The target is a bacterial SprT-like domain-containing protein.

Target sequence: MQVRMLGKRWRLRFVLNLGANRGDCDAPDRRAKEIRVAAGLRGEERLEVLIHELVHAAGWHIDESFVERFAADAARVLWRLGYRDARRSAKERR

Starting antibody Fv, with each chain numbered sequentially: VH: EVQLVESGGGLVQPGGSLRLSCAASGYTFLIDYIHWVRQAPGKGLEWVARVFPLNGETSYNQKFKGRFTLSVDNSKNTAYLQMNSLRAEDTAVYYCARGALAWWGQGTLVTVSS VL: DIQMTQSPSSLSASVGDRVTITCRSSQSIQNKFGRNLLHWYQQKPGKAPKLLIYTASRLESGVPSRFSGSGSGTDFTLTISSLQPEDFATYFCSQSLSTPNTFGQGTKVEIK

A model of the two together, with the target as the first chain:
Amino acid sequence: MQVRMLGKRWRLRFVLNLGANRGDCDAPDRRAKEIRVAAGLRGEERLEVLIHELVHAAGWHIDESFVERFAADAARVLWRLGYRDARRSAKERR
Amino acid sequence: EVQLVESGGGLVQPGGSLRLSCAASGYTFLIDYIHWVRQAPGKGLEWVARVFPLNGETSYNQKFKGRFTLSVDNSKNTAYLQMNSLRAEDTAVYYCARGALAWWGQGTLVTVSS
Amino acid sequence: DIQMTQSPSSLSASVGDRVTITCRSSQSIQNKFGRNLLHWYQQKPGKAPKLLIYTASRLESGVPSRFSGSGSGTDFTLTISSLQPEDFATYFCSQSLSTPNTFGQGTKVEIK
């Protein structure tokens, strides 16, 4: 899936094997750069990890304390408002 | 481009006070930490404090026993380090740095001497 | 506080040599996302530190490719694959997992 962060393009992937990492983001100066999220993550945690990597894509050297706190807070707000991945929500109801 | 410019260093007597400034530009000041790190002559690096400009939240190295206060003026994109009850061992170059310490200013020298 | 211990404290090497500097933390500096919050800096006399390696292994833009970083958890390595005359400097590691942020004592690299 192609995404834009502040005018730059990334390939966003949900990958089955990311080793010890729950998410990963290439440096913004790479040509074929990716944002990767562990496919096994679910619920609010999946949302939190996705937001965490999106913030790194947008602000590569932003302090990790900020990125962690923002991702946790943003995921919590969106989750409490009922935002869900539509494909996973449909699967989870079955 | 990111720029951090320290100022306010100088010679001060023991027991005195000094306020350092860090003027920041080229990034979104509110959403990233500003740190102060010092280096005594011929010595290693020592982290002093950080502030999150958006909410003013601070963390301090306990070594300084509340003698140093870090604050921000968000209208000027500037962080301040107020140093009180200065001692000879506080003599150092004081750097401000942003985020994960990726960008550093040029440093400002503080000399505490009789 | 997380203590950072570098080895060696100093070294002397010839142009073209492979140089390895180690940094060990007193506890894991890997965060809950799997990032190792370990950074490497180069400092030349009278200058501010310059970031070389971000999060253990990511080379900063404009840093020569002879520099590389590796390691995870508590054990980390900075490698200079072929030492050049301009690499005379002191190298520091740091951790940013928790406050106070802490630095290794430094490794002085001398070219002979």

Nothing here is measured: every structure and every effect on binding is a computed prediction.

## Heavy-chain position 100

What does heavy-chain Ala100→Ser do in CDR-H3?

Result: The predicted effect is neutral. Alanine only grazes target His61 and Asp63, while serine hydrogen-bonds to both the backbone and side chain of His61. Those bonds may merely repay the cost of taking polar groups out of water. The starting sequence remains the working design.

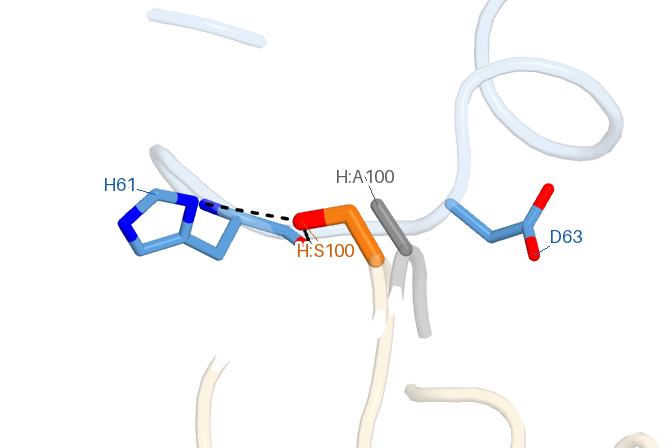
Heavy-chain Ala100→Ser, with the old side chain in gray, the new one in orange and target His61 and Asp63 in blue. Throughout, dashed lines are the polar contacts of just the one model drawn; the text goes by what most predictions agree on, which may be fewer bonds.

## Heavy-chain positions 32 and 50

What if heavy-chain Asp32→Gly in CDR-H1 is paired with Arg50→Ile in CDR-H2?

Result: The variant comes out about level in the prediction and is set aside. Glycine gives up packing against target Ile62 and a hydrogen bond to the Asp63 backbone, and isoleucine loses a bond to target Ser65. Gains elsewhere may compensate, including a salt bridge from light-chain Arg35 to target Glu64.

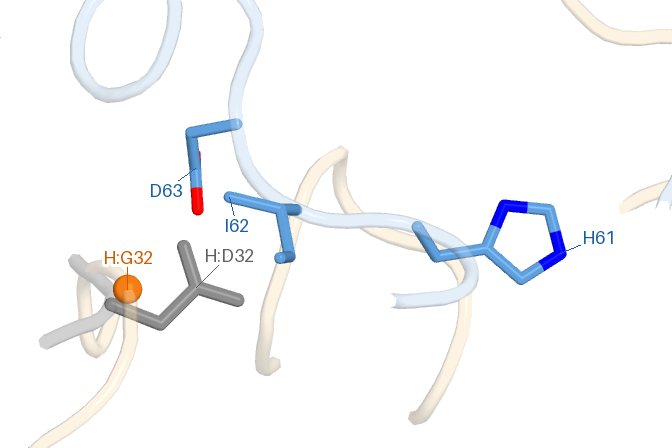
Heavy-chain Asp32→Gly beside target His61, Ile62 and Asp63.

## Light-chain positions 34 and 61

How do light-chain Gly34→Leu in CDR-L1 and Ser61→Pro in CDR-L2 fare together?

Result: They are predicted to diminish binding sharply. The original glycine brushes target Ala20 and Asn21, and the serine brushes target Asp29. The variant yields no reliable complex to inspect. Either swap could distort its loop by restricting the backbone.

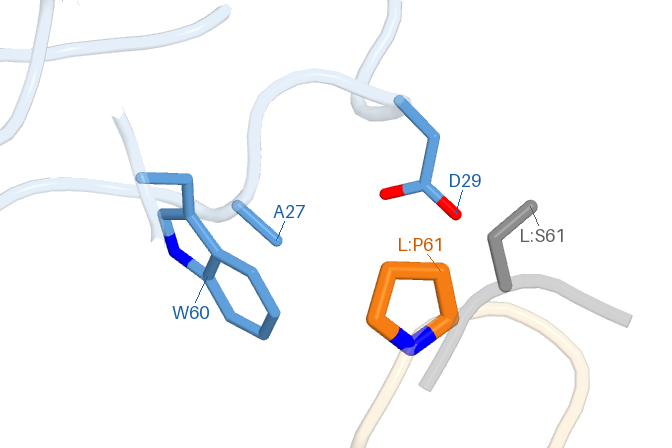
Light-chain Ser61→Pro near target Ala27, Asp29 and Trp60.

## Heavy-chain position 57

What follows from heavy-chain Glu57→His in CDR-H2?

Result: Predicted binding is essentially unchanged, and glutamate stays. Its salt bridge to target Arg69 disappears in the variant, where histidine finds no lasting partner. Heavy-chain Tyr33 also lets go of target Ser65, Phe66 and Arg69, suggesting that these particular contacts add little.

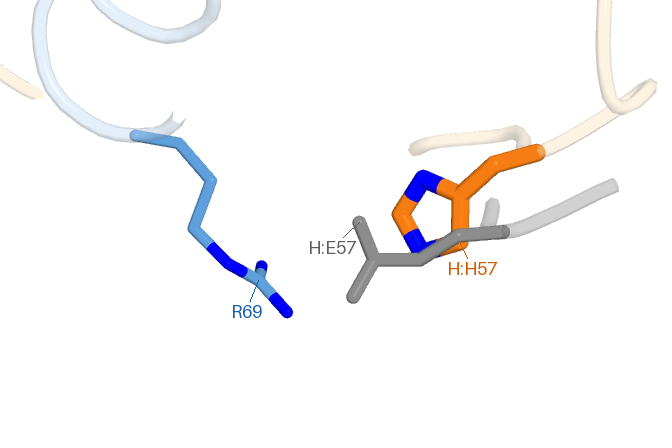
Heavy-chain Glu57→His with target Arg69.

## Light-chain positions 32 and 96

What happens with light-chain Lys32→Arg in CDR-L1 plus Ser96→Glu in CDR-L3?

Result: The pair is predicted to boost binding, and both swaps enter the working design. Arginine keeps lysine's salt bridge to target Glu48, though a backbone hydrogen bond to target Arg22 drops out here. Where serine had no steady contact, glutamate rests against target Glu64 and hydrogen-bonds to its backbone. That added reach may outweigh sitting near the like charge of target Asp63, but neither swap is tested alone.

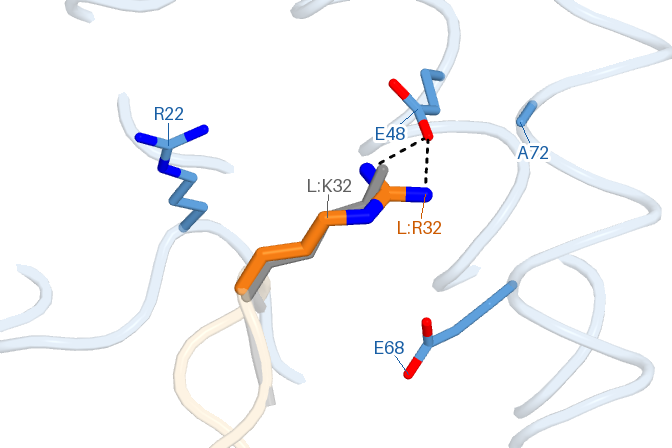
Light-chain Lys32→Arg among target Arg22, Glu48, Glu68 and Ala72.

## Light-chain positions 35 and 37

How does CDR-L1 respond to light-chain Arg35→Phe and Leu37→Phe?

Result: The predicted effect is strongly negative, with no dependable placement on the target. In the working design, arginine forms a salt bridge with target Glu53 and both packs against and hydrogen-bonds to His56, while leucine touches target Glu64. Phenylalanine cannot supply the polar interactions, and the added rings may crowd the site.

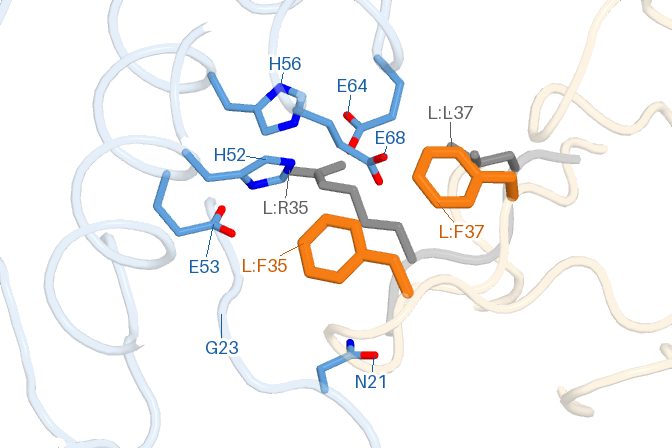
Light-chain Arg35→Phe and Leu37→Phe near target His52, Glu53, His56 and Glu64.

## Light-chain positions 35 and 60

What about light-chain Arg35→Ile together with Glu60→Gly in CDR-L2?

Result: This variant comes out far behind in the prediction, and its bound arrangement is uncertain. It removes the arginine that engages target Glu53 and His56, along with the glutamate that hydrogen-bonds to target His61. Losing light-chain Arg35 is a plausible common cause of this setback and the previous one, although each includes a second swap.

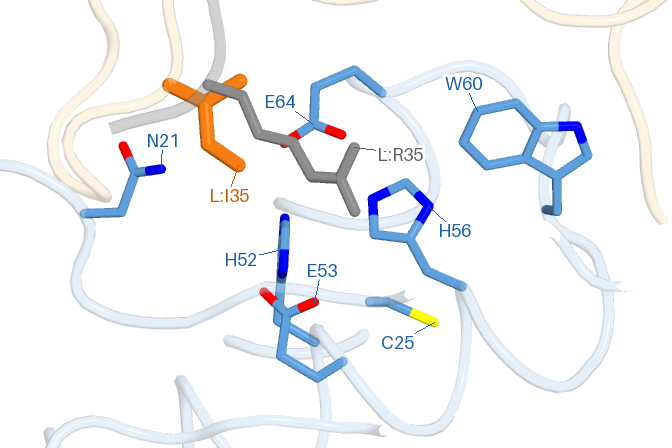
Light-chain Arg35→Ile with target His52, Glu53, His56 and Glu64.

## Light-chain position 33

What is the effect of light-chain Phe33→Arg in CDR-L1?

Result: The swap is predicted to diminish binding greatly. Phenylalanine lies against Glu48, Val49, His52 and Glu68 on the target's helices, while its backbone hydrogen-bonds to that of target Arg22. With arginine, no trustworthy complex emerges. Despite its glutamates, this patch appears to prefer a flat, nonpolar ring to a flexible, charged side chain.

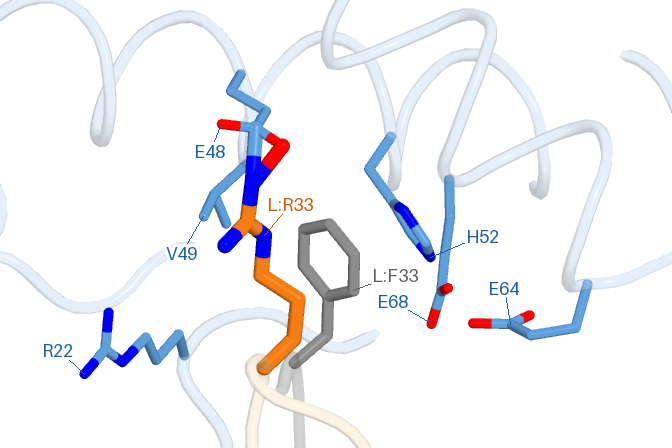
Light-chain Phe33→Arg amid target Arg22, Glu48, Val49, His52 and Glu68.

## Heavy-chain 52 and light-chain 33

Where do heavy-chain Phe52→Asn in CDR-H2 and light-chain Phe33→Val leave the design?

Result: It falls far behind in the prediction. Asparagine retains only a glancing touch where the ring packed against target Phe66. Valine keeps the backbone bond to target Arg22 and contact with Val49 and His52, but no longer reaches Glu48 or Glu68. Thinner packing at either site, or both, probably accounts for the loss.

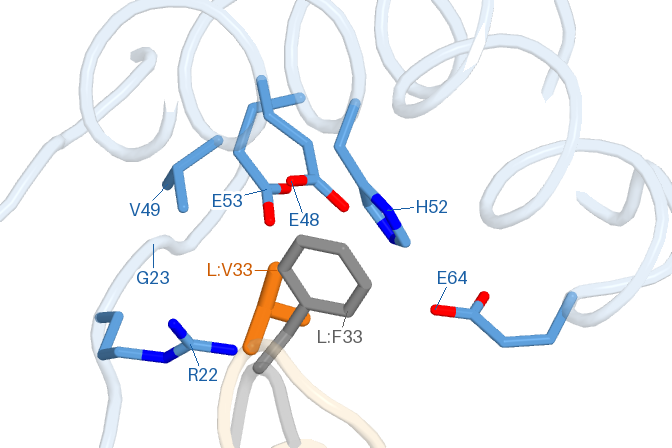
Light-chain Phe33→Val beside target Arg22, Glu48, Val49 and His52.

## Heavy-chain position 32

How does heavy-chain Asp32→Tyr play out?

Result: The predicted effect is positive, and tyrosine joins the working design. Aspartate packed only against target Ile62, whereas tyrosine spreads across Gly59, His61 and Ile62 and hydrogen-bonds to the Trp60 backbone. Next door, heavy-chain Tyr33 gains a backbone bond to target Asp63. A broad ring with a polar tip seems to suit this target loop, even though heavy-chain Arg50 loses a salt bridge to target Asp63.

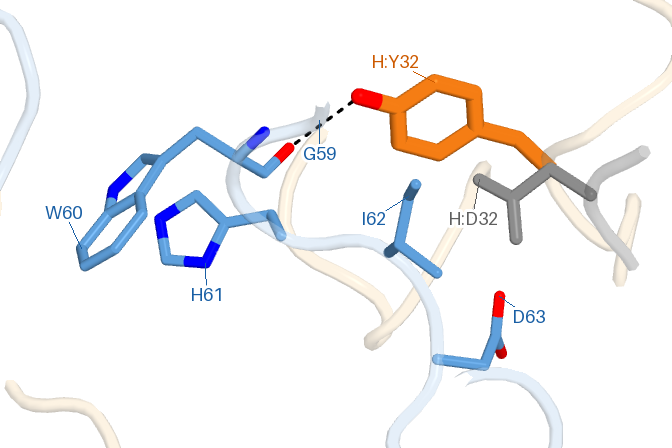
Heavy-chain Asp32→Tyr along target Gly59, Trp60, His61, Ile62 and Asp63.

## Light-chain positions 32 and 33

What comes of combining light-chain Arg32→Ser and Phe33→Leu?

Result: The combination is predicted to diminish binding. Both positions make backbone hydrogen bonds to target Arg22 before and after. However, serine forfeits the salt bridge to target Glu48, and leucine covers target Val49 and His52 while missing Glu48 and Glu68. Extra hydrogen bonds from light-chain Arg35 apparently do not make up the difference.

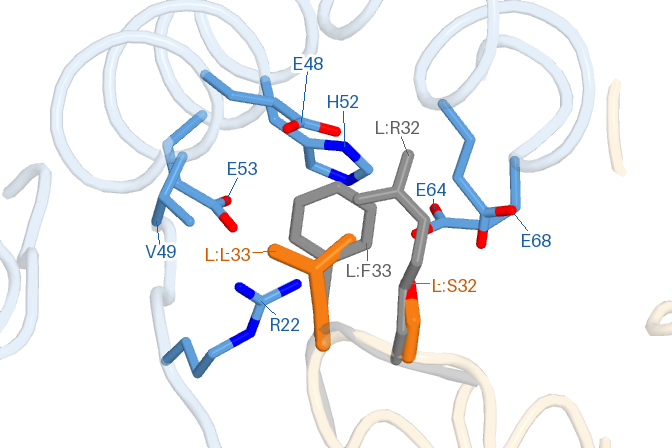
Light-chain Arg32→Ser and Phe33→Leu with target Arg22, Glu48, Val49, His52 and Glu68.

## Heavy-chain position 52

What does heavy-chain Phe52→Leu do?

Result: Leucine comes out ahead in the prediction and is carried forward. It packs against target Phe66, as phenylalanine did. In addition, heavy-chain Ile31 now meets target Ile62 and Phe66, and light-chain Arg58 regains contact with target Trp60. A smaller but still hydrophobic side chain may let the neighboring loop settle closer.

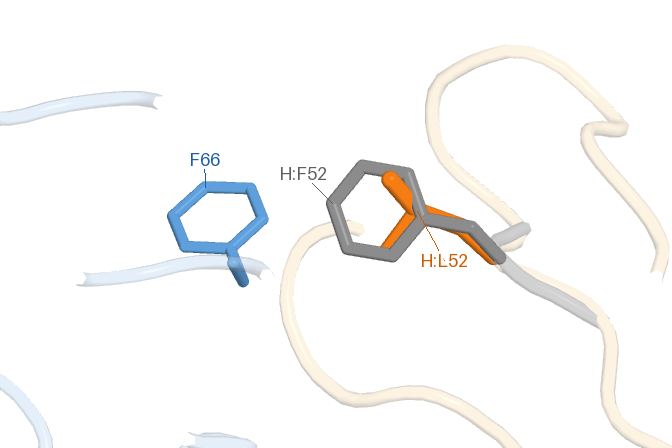
Heavy-chain Phe52→Leu next to target Phe66.

## Light-chain position 34

How does light-chain Gly34→Asp fare?

Result: The predicted effect is negative, so glycine stays. Aspartate packs against target Ala20, where glycine only skimmed Ala20 and Asn21, so the contacts do not explain the decline. The loop may need glycine's backbone freedom, which would also fit the earlier variant with leucine here.

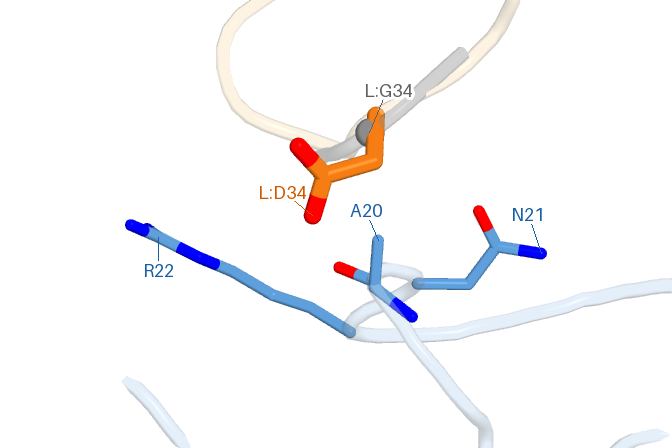
Light-chain Gly34→Asp near target Ala20, Asn21 and Arg22.

## Heavy-chain position 99

What happens when CDR-H3 takes heavy-chain Gly99→Asp?

Result: The swap is predicted to diminish binding steeply. Glycine makes only light contact with target His61 and Asp63. Aspartate packs against His61 but brings its negative charge close to Asp63, making repulsion a likely cause. Heavy-chain Ile31 also loses target Ile62 and Phe66, and heavy-chain Tyr32 loses target Gly59.

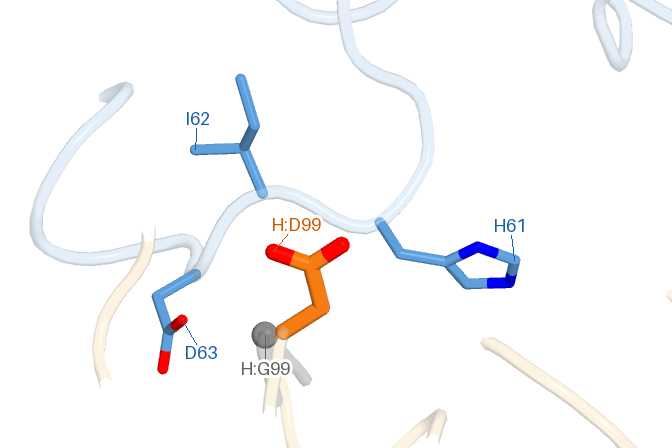
Heavy-chain Gly99→Asp beside target His61, Ile62 and Asp63.

## Light-chain position 33 revisited

What is the effect of light-chain Phe33→Tyr?

Result: The prediction is roughly a tie, and phenylalanine is kept. Tyrosine preserves the backbone bond to target Arg22 and the packing against Glu48, Val49, His52 and Glu68. It adds a hydrogen bond to target Glu48, while heavy-chain Tyr32 slips off target Gly59. The ring seems to be what matters, with no clear benefit from the hydroxyl.

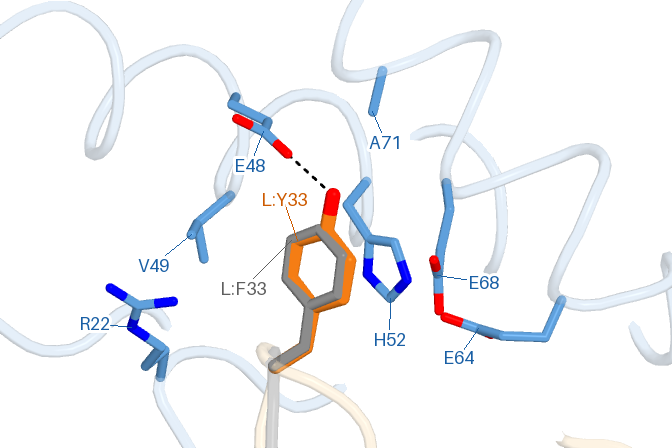
Light-chain Phe33→Tyr among target Arg22, Glu48, Val49, His52 and Glu68.

## The final design

The best design carries light-chain Lys32→Arg and Ser96→Glu with heavy-chain Asp32→Tyr and Phe52→Leu. It comes out far ahead of the start in the prediction, with a confidently modeled interface.

Final sequence: VH: EVQLVESGGGLVQPGGSLRLSCAASGYTFLIYYIHWVRQAPGKGLEWVARVLPLNGETSYNQKFKGRFTLSVDNSKNTAYLQMNSLRAEDTAVYYCARGALAWWGQGTLVTVSS VL: DIQMTQSPSSLSASVGDRVTITCRSSQSIQNRFGRNLLHWYQQKPGKAPKLLIYTASRLESGVPSRFSGSGSGTDFTLTISSLQPEDFATYFCSQELSTPNTFGQGTKVEIK

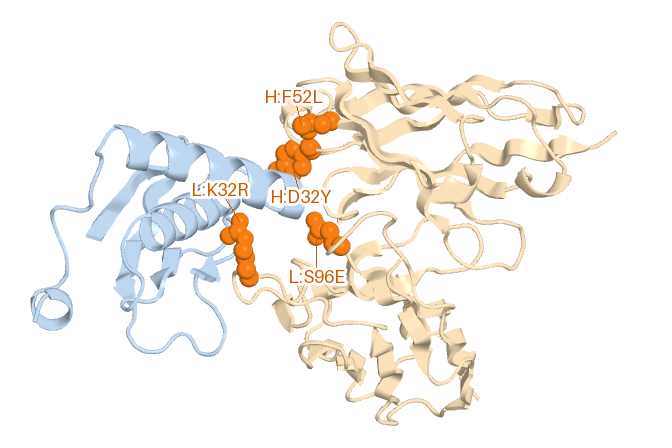
The final complex, with the target in pale blue, the binder in pale orange and the side chains that differ from the start as orange spheres.

## What this target wants

Against the target's helices, the predictions favor an aromatic ring at light-chain 33, either phenylalanine or tyrosine. Beside it they favor glycine at 34 and arginines at 32 and 35, which pair with target Glu48 and Glu53 respectively. Glutamate at light-chain 96 reaches the backbone of target Glu64. Support for these three charged residues comes only from paired swaps.

On the heavy chain, the predictions favor tyrosine at 32 to cover the target loop from Gly59 to Ile62, and a compact hydrophobic leucine at 52 against target Phe66. The salt bridge from heavy-chain Glu57 appears dispensable.

The predictions argue against aspartate at heavy-chain 99 near target Asp63, against replacing light-chain Gly34 or Arg35, and against smaller or charged side chains at light-chain 33. Added hydrogen bonds alone do little for predicted binding here, and the gains traceable to a single swap come with broader packing.